# Side-chain replacements in a minibinder against a GNAT acetyltransferase

A tyrosine on one of the target's helices offered its broad aromatic ring as a resting place for the first helix of a 65-residue minibinder. The target was a bacterial GNAT family N-acetyltransferase, and the site extended from this ring across neighbouring helices and loops. Every structure and outcome described here was computed, and none came from measurement.

Target sequence: MWSIKTFSELTTTELYAIYELRVKTFVVEQQRIYQEVDAIDLQAHHVFKIVDQQIVAYARIFKEADHVSFGRVVVAESQRGRHLGADLMRHILQVIEAHYGERPIQIEAQVPVQGFYQRFGFTTSGTPFLFNHTPHIKMIKPALAAEPQSKTTNQPSDQSAS

Starting binder sequence: EDAARDQVLRRIEEVARELPPSGSEADKLRIIREAIRQHDALIDRGGGPDAEEKRGPPRGKNDQF

The two are predicted to dock like this:
Amino acid sequence: MWSIKTFSELTTTELYAIYELRVKTFVVEQQRIYQEVDAIDLQAHHVFKIVDQQIVAYARIFKEADHVSFGRVVVAESQRGRHLGADLMRHILQVIEAHYGERPIQIEAQVPVQGFYQRFGFTTSGTPFLFNHTPHIKMIKPALAAEPQSKTTNQPSDQSAS
Amino acid sequence: EDAARDQVLRRIEEVARELPPSGSEADKLRIIREAIRQHDALIDRGGGPDAEEKRGPPRGKNDQF
């Protein structure tokens, strides 16, 4: 079951489950030492999927001064995530269209995964840079509301996984 | 070492377990403050961060499994 919630809509149980996945993945399993939790969580839309009371996919979507971004993208390997990354991305774009549709989208993607984002209409911008020894590159996508409303496509789906 | 990393999760769980499953902003902020405190303590034990976090948006965190 997919959920899309603001901070005010999250329960304490959901907030802990989100932090459990993020911290376990990035800090505990990868042994990275940095501040994983910041104030962006207070303003963000949180997108996550629950299977058997466990969060197995997550991202946060937040606005910046002149764009919208998303990050903390995690897919639990236990779910075999064949289409889970694509489903997560579709839900991210649904949220952006509904709440941030007049803003262009800008992310900092790891270079090896830029092909995945390119399939969703992102293009690279600028030059690669290093973060924690991993090359990253800015990727952008035009504002969703500014572009294709010329056809009556199906509504953004309410693809709850239940 | 393994225990220190696991302790971050355990301390956050202890705070969350004391709270009802609610939408209370104050209760959620208690979880956040404890998470921040535990990460700061882990950073201090690890010898300080060299990868700089900036005020504002997180960078390089579009990781996928």

Each variant was compared with the reference, meaning the best design up to that point, beginning with the starting binder.

## 1. L9E

The replacement L9E, in the binder's first helix, was predicted to impair binding severely. Leu9 had rested against the target's Val23, Lys24 and Val28, whereas the glutamate variant could not be placed reliably on the target. Burying a carboxylate beside the valines was probably costly, so leucine stayed.

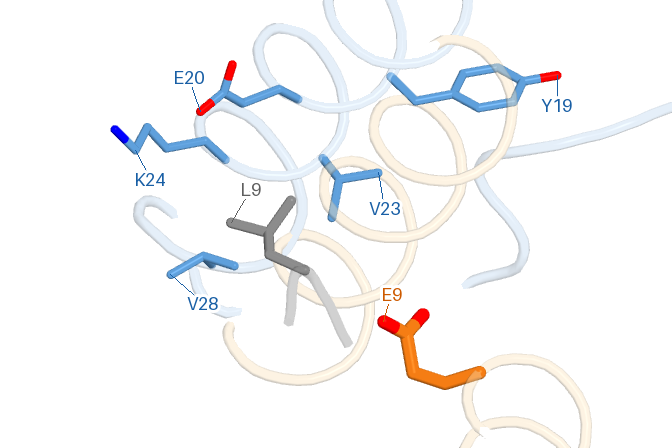
L9E laid onto the earlier design's pose near target Val23, Lys24 and Val28, with the old side chain gray, the new one orange and target residues blue. These views use one predicted model apiece and draw its polar contacts as dashes; some don't hold up in repeat predictions, and the text doesn't count them.

## 2. G46F

With G46F in the second helix, the variant scored far above the reference. Glycine had only grazed the target's Ile33, but the phenyl ring packed against it, plausibly shielding an exposed hydrophobic side chain from water. Phenylalanine also suits a helix better than glycine does.

Elsewhere, binder Arg5 gained a hydrogen bond to the backbone of target Gln31, and binder Lys54 met target Tyr34 and paired backbones with Gln35. Binder Leu19 lost contact with target Thr12. This variant became the reference.

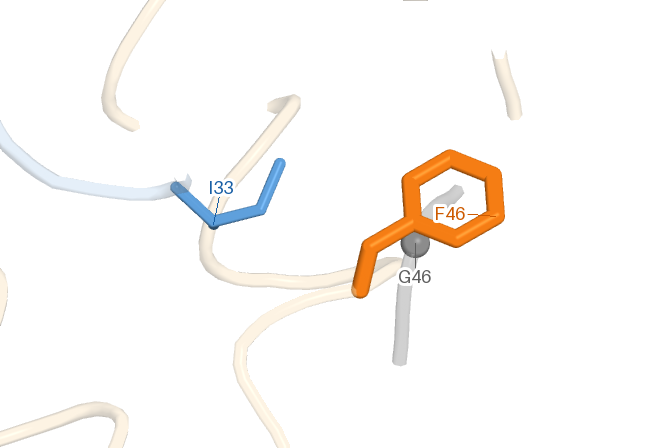
G46F beside the target's Ile33.

## 3. R5K

R5K, in the first helix, left predicted binding essentially unchanged. Arginine had lain against target Val27, Val28, Gln31 and Ile33, donating hydrogen bonds to the backbones of Val27 and Gln31. Lysine kept only the packing with Val27 and Ile33, which suggested that those bonds contributed little on balance. Arginine was retained.

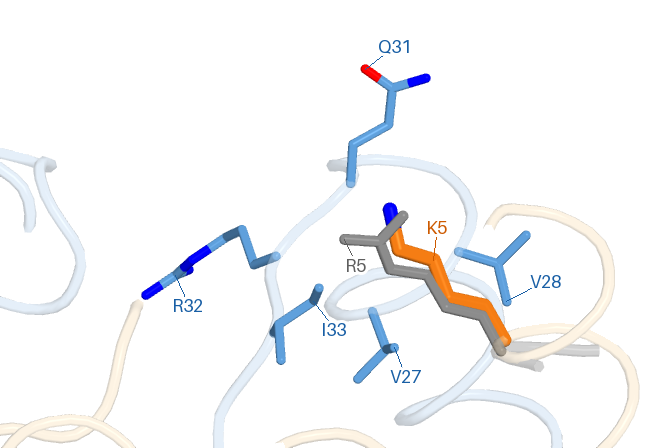
R5K with target Val27, Val28, Gln31 and Ile33.

## 4. L9F/A16S

The first-helix pair L9F/A16S gave a poorer predicted binder. Leu9 had touched target Glu20, Val23, Lys24 and Val28; phenylalanine reached Tyr16 but lost both valines. Binder Ser16 lay against the target's Tyr16, as alanine had.

The bulky ring may have fitted badly, or serine may have weakened the helix. Their effects could not be separated, and neither was kept.

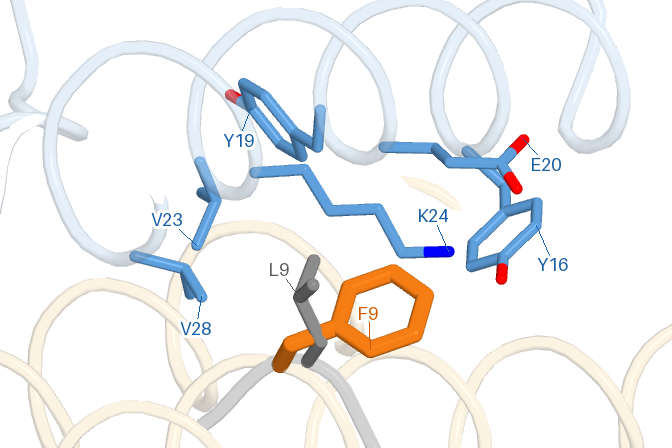
L9F among target Tyr16, Glu20, Val23, Lys24 and Val28.

## 5. G23S/F65L

Two loop replacements, G23S/F65L, put the variant far below the reference. Gly23, between the first two helices, had brushed target Thr12, while the terminal Phe65 had nestled among target Val73, Gly85, Val113, Phe116 and Tyr117. No dependable bound arrangement emerged for the variant. Restricting the turn or removing the aromatic ring could each have been responsible, and both replacements were discarded.

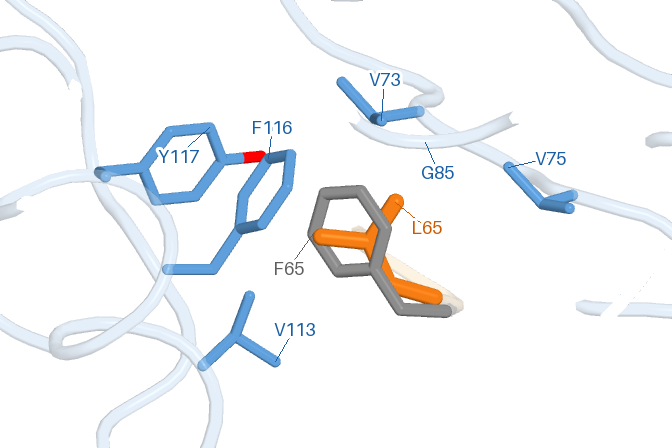
F65L with target Val73, Val113, Phe116 and Tyr117.

## 6. G23Y

G23Y, in the same connecting loop, produced a much poorer predicted binder. Glycine had made only marginal contact with target Thr12, yet replacing it was enough to leave the binding mode uncertain.

Glycine permits backbone angles and close approaches that other residues resist. A need for either would fit both this result and the serine-containing variant, although it would not show that F65L was harmless. Gly23 remained.

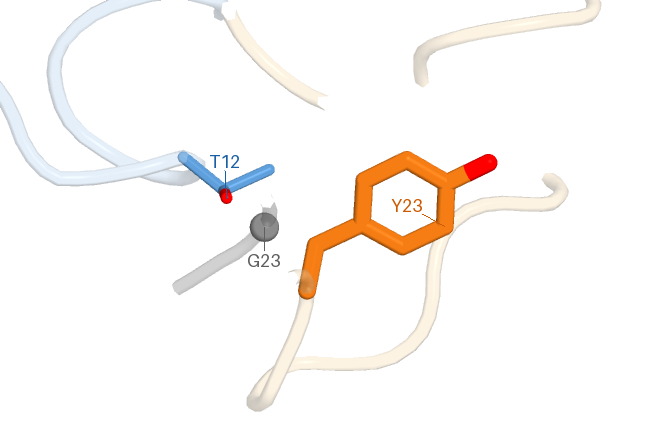
G23Y beside the target's Thr12.

## 7. I43W

The second-helix replacement I43W was predicted to impair binding. Isoleucine had spanned target Ile33, Tyr34 and Gln35, but tryptophan held only Ile33. Hydrogen bonds to target Gln35 from binder Asp40 and the Ile36 backbone disappeared, as did the contact of binder Lys54 with target Tyr34. The large indole probably kept the helix from seating closely against this loop, and it was not adopted.

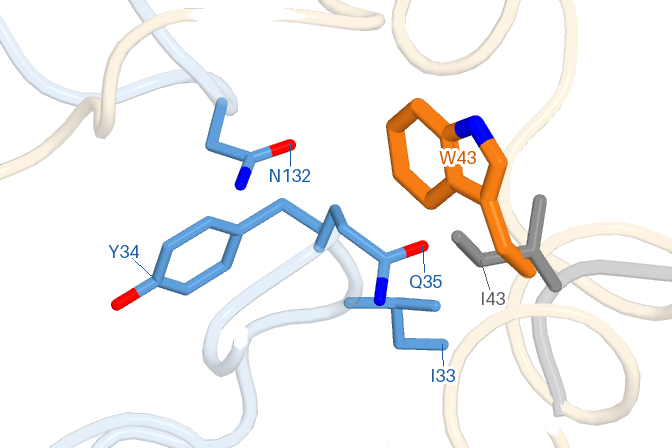
I43W against target Ile33, Tyr34 and Gln35.

## 8. I32L

I32L, also in the second helix, yielded a better predicted binder. Isoleucine had contacted target Tyr19 and Leu42; leucine kept Leu42 and exchanged Tyr19 for Phe7. Binder Lys28 also reached target Thr11, while the binder's tail lost contacts with target Phe26, Gln30 and Gln110.

This mixed exchange did not clearly explain the gain, though leucine's greater helix propensity may have helped. The variant became the reference.

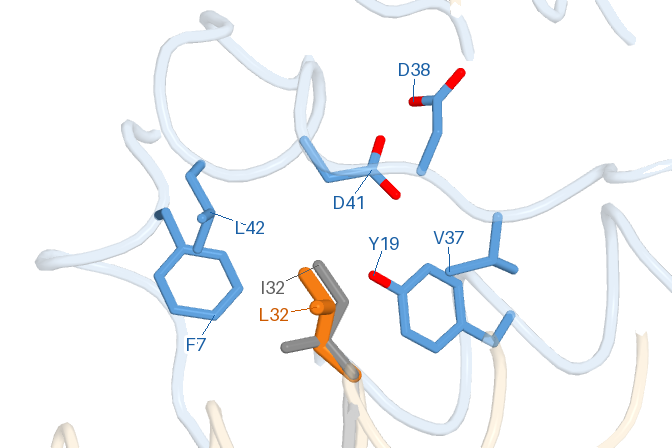
I32L among target Phe7, Tyr19 and Leu42.

## 9. K54L/G56R

K54L/G56R, in the third helix and the following loop, was predicted to improve binding. Leu54 preserved lysine's packing with target Ile33 and Tyr34 and its backbone hydrogen bond with Gln35, and added contact with Asn132. Arg56 just skimmed target Phe131, where glycine had lacked any steady partner.

Nearby, binder Glu53 engaged target Phe131 and the Asn132 backbone, and binder Pro57 met target Tyr34. Binder Leu9 lost target Lys24 and Val28. A nonpolar side chain and a less flexible loop may have settled this segment, but neither replacement could be credited alone. Both passed into the new reference.

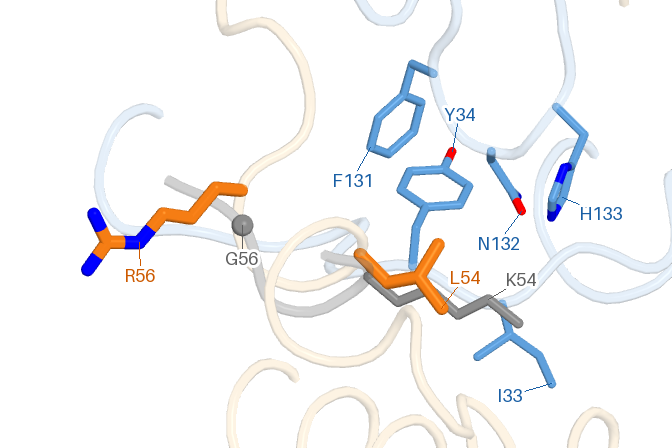
K54L/G56R with target Ile33, Tyr34, Phe131 and Asn132.

## 10. Q64F

The tail variant Q64F scored level with the reference. Both residues touched target Val113 and used their backbone to hydrogen-bond with target Gln30 and Gln110. Such bonds need no particular side chain, which may explain the tolerance. The ring found no new partner, and glutamine stayed.

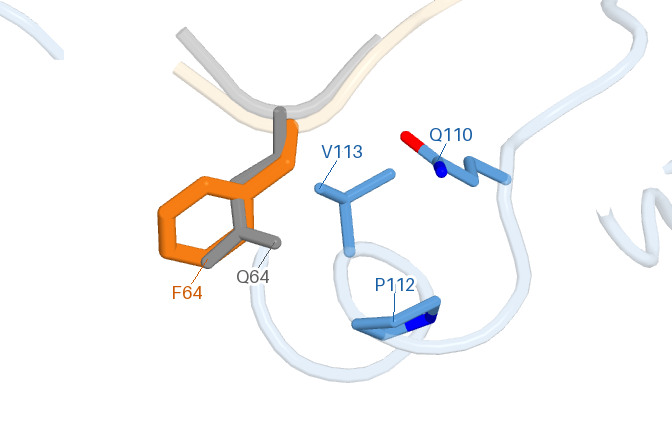
Q64F near target Gln110, Pro112 and Val113.

## 11. R5I

R5I made no appreciable difference to predicted binding. Isoleucine maintained the first helix's contacts with target Val27, Val28, Gln31 and Ile33, while giving up arginine's hydrogen bonds to the Gln31 and Arg32 backbones. Together with R5K, this suggested that a side chain with some aliphatic surface sufficed here, charged or not. The reference was unchanged.

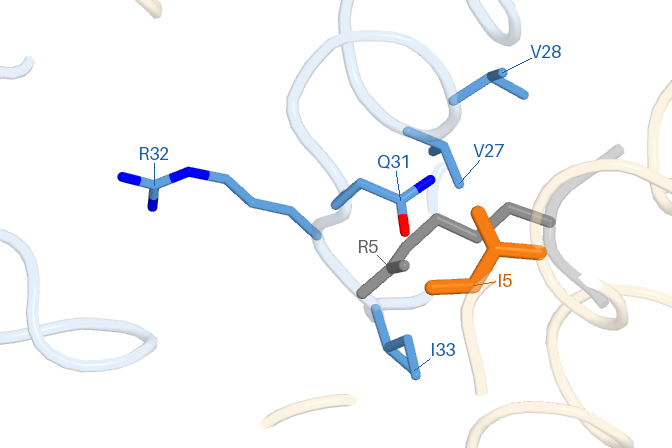
R5I beside target Val27, Val28, Gln31, Arg32 and Ile33.

## 12. D63V

With D63V in the tail, the design was neither a better nor a poorer predicted binder. Valine sat against target Phe26 and Gln110 like aspartate, but lost the hydrogen bond to Gln110. Binder Lys61 also came close to the similarly charged target Arg32. Easier burial of valine may have offset these costs. Aspartate was kept.

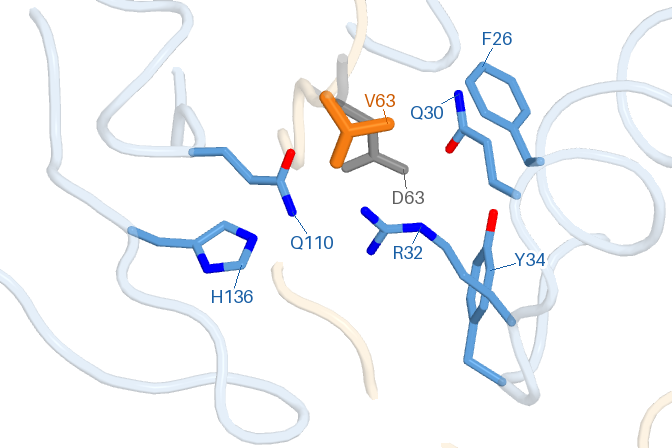
D63V with target Phe26, Arg32 and Gln110.

## 13. A35S/I36Q

The second-helix pair A35S/I36Q scored about the same as the reference. Serine retained alanine's contacts with target Tyr19 and Val37. Glutamine kept the backbone hydrogen bond to target Gln35 and the packing with Val37, but lost Asp38.

Binder Lys61 gained a hydrogen bond to target Tyr34, while binder Pro21 lost its backbone pairing with target Thr12. The added polarity seemed tolerable with most local packing intact, but the pair was not carried forward.

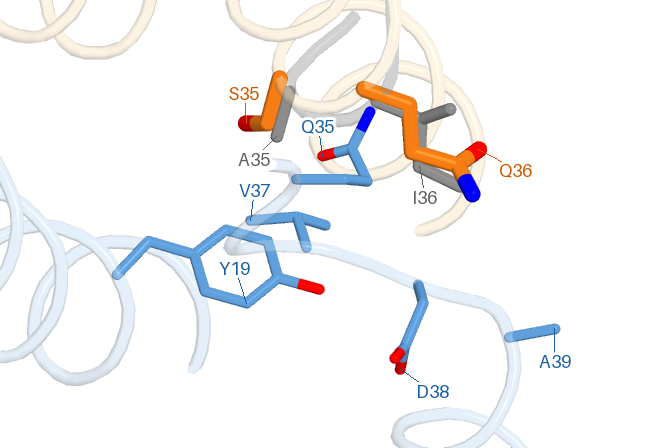
A35S/I36Q near target Tyr19, Gln35, Val37 and Asp38.

## 14. E13A

E13A, in the first helix, had a neutral predicted effect. Alanine still touched the target's Tyr16, implying that the contact relied on atoms near the backbone more than on the carboxylate. Binder Leu9 regained target Lys24 and Val28 without evident benefit, and glutamate remained.

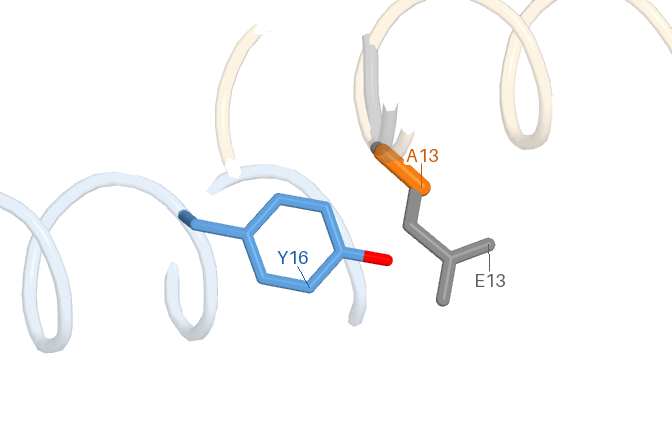
E13A against the target's Tyr16.

## 15. I12V/L32V

Shortening a side chain in each of the first two helices with I12V/L32V left predicted binding about where it was. Binder Val12 still met target Tyr16. Binder Val32 kept target Phe7 and traded Leu42 for Tyr19, while binder Leu29 took up the contact with Leu42.

Neighbouring side chains apparently compensated for one another. Since valine, like isoleucine, branches close to the backbone, helix propensity alone was unlikely to explain the earlier I32L result. Neither replacement was retained.

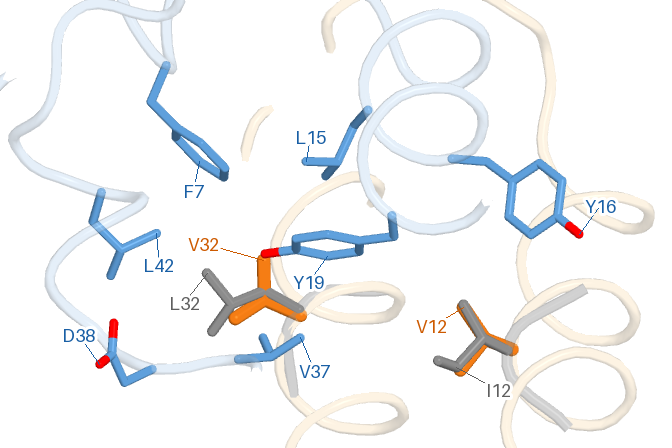
I12V/L32V with target Phe7, Tyr16, Tyr19 and Leu42.

## 16. D63M

The tail replacement D63M gave a comparable predicted binder. Methionine kept contact with target Phe26 and Gln110 and extended to Arg32 and Tyr34, at the expense of the hydrogen bond to Gln110. Binder Lys61 bonded to target His136 but approached the positive charge of target Arg32. Gains and losses may have cancelled, and aspartate stayed.

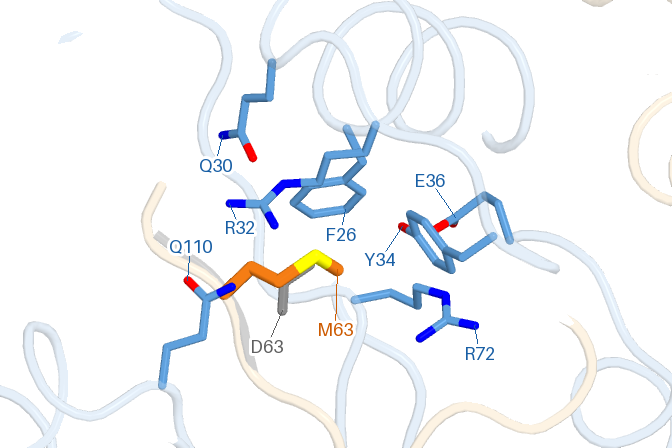
D63M among target Phe26, Arg32, Tyr34 and Gln110.

## The resulting design and the target's preferences

The best design was variant 9, which carried I32L/G46F/K54L/G56R. It scored far above the starting binder, and its interface was modelled with confidence.

Final binder sequence: EDAARDQVLRRIEEVARELPPSGSEADKLRILREAIRQHDALIDRFGGPDAEELRRPPRGKNDQF

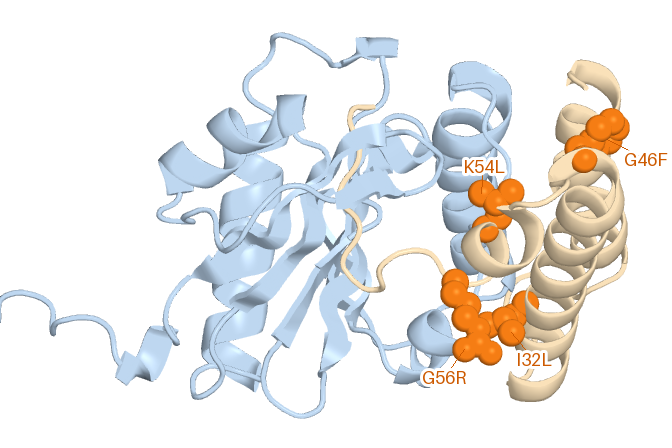
The final complex, with the target pale blue, the binder pale orange and the side chains of I32L/G46F/K54L/G56R as orange spheres.

The predictions favored close hydrophobic coverage of the target loop from Ile33 to Gln35. On the binder, that meant an aromatic ring at position 46, the source of the largest gain, and a moderately sized aliphatic residue at 43. Leu54 adjoined the same loop and was favored when paired with Arg56.

Against the target's helices, the favored binder residues were leucine at 9, beside target Val23, and an aliphatic side chain at 32, where leucine outscored isoleucine. Binder Lys28 bonded to the target backbone at Phe7, Ser8 and Leu10, and binder Asn62 to target Tyr117 and the Phe70 backbone, although neither was varied. Binder positions 5, 13, 63 and 64 accepted quite different side chains without predicted gain.

The predictions disfavored a negative charge at binder position 9, tryptophan at 43 and the pairs L9F/A16S and G23S/F65L. They also favored keeping Gly23, which scarcely touched the target yet could not give way to tyrosine without a large loss in predicted binding.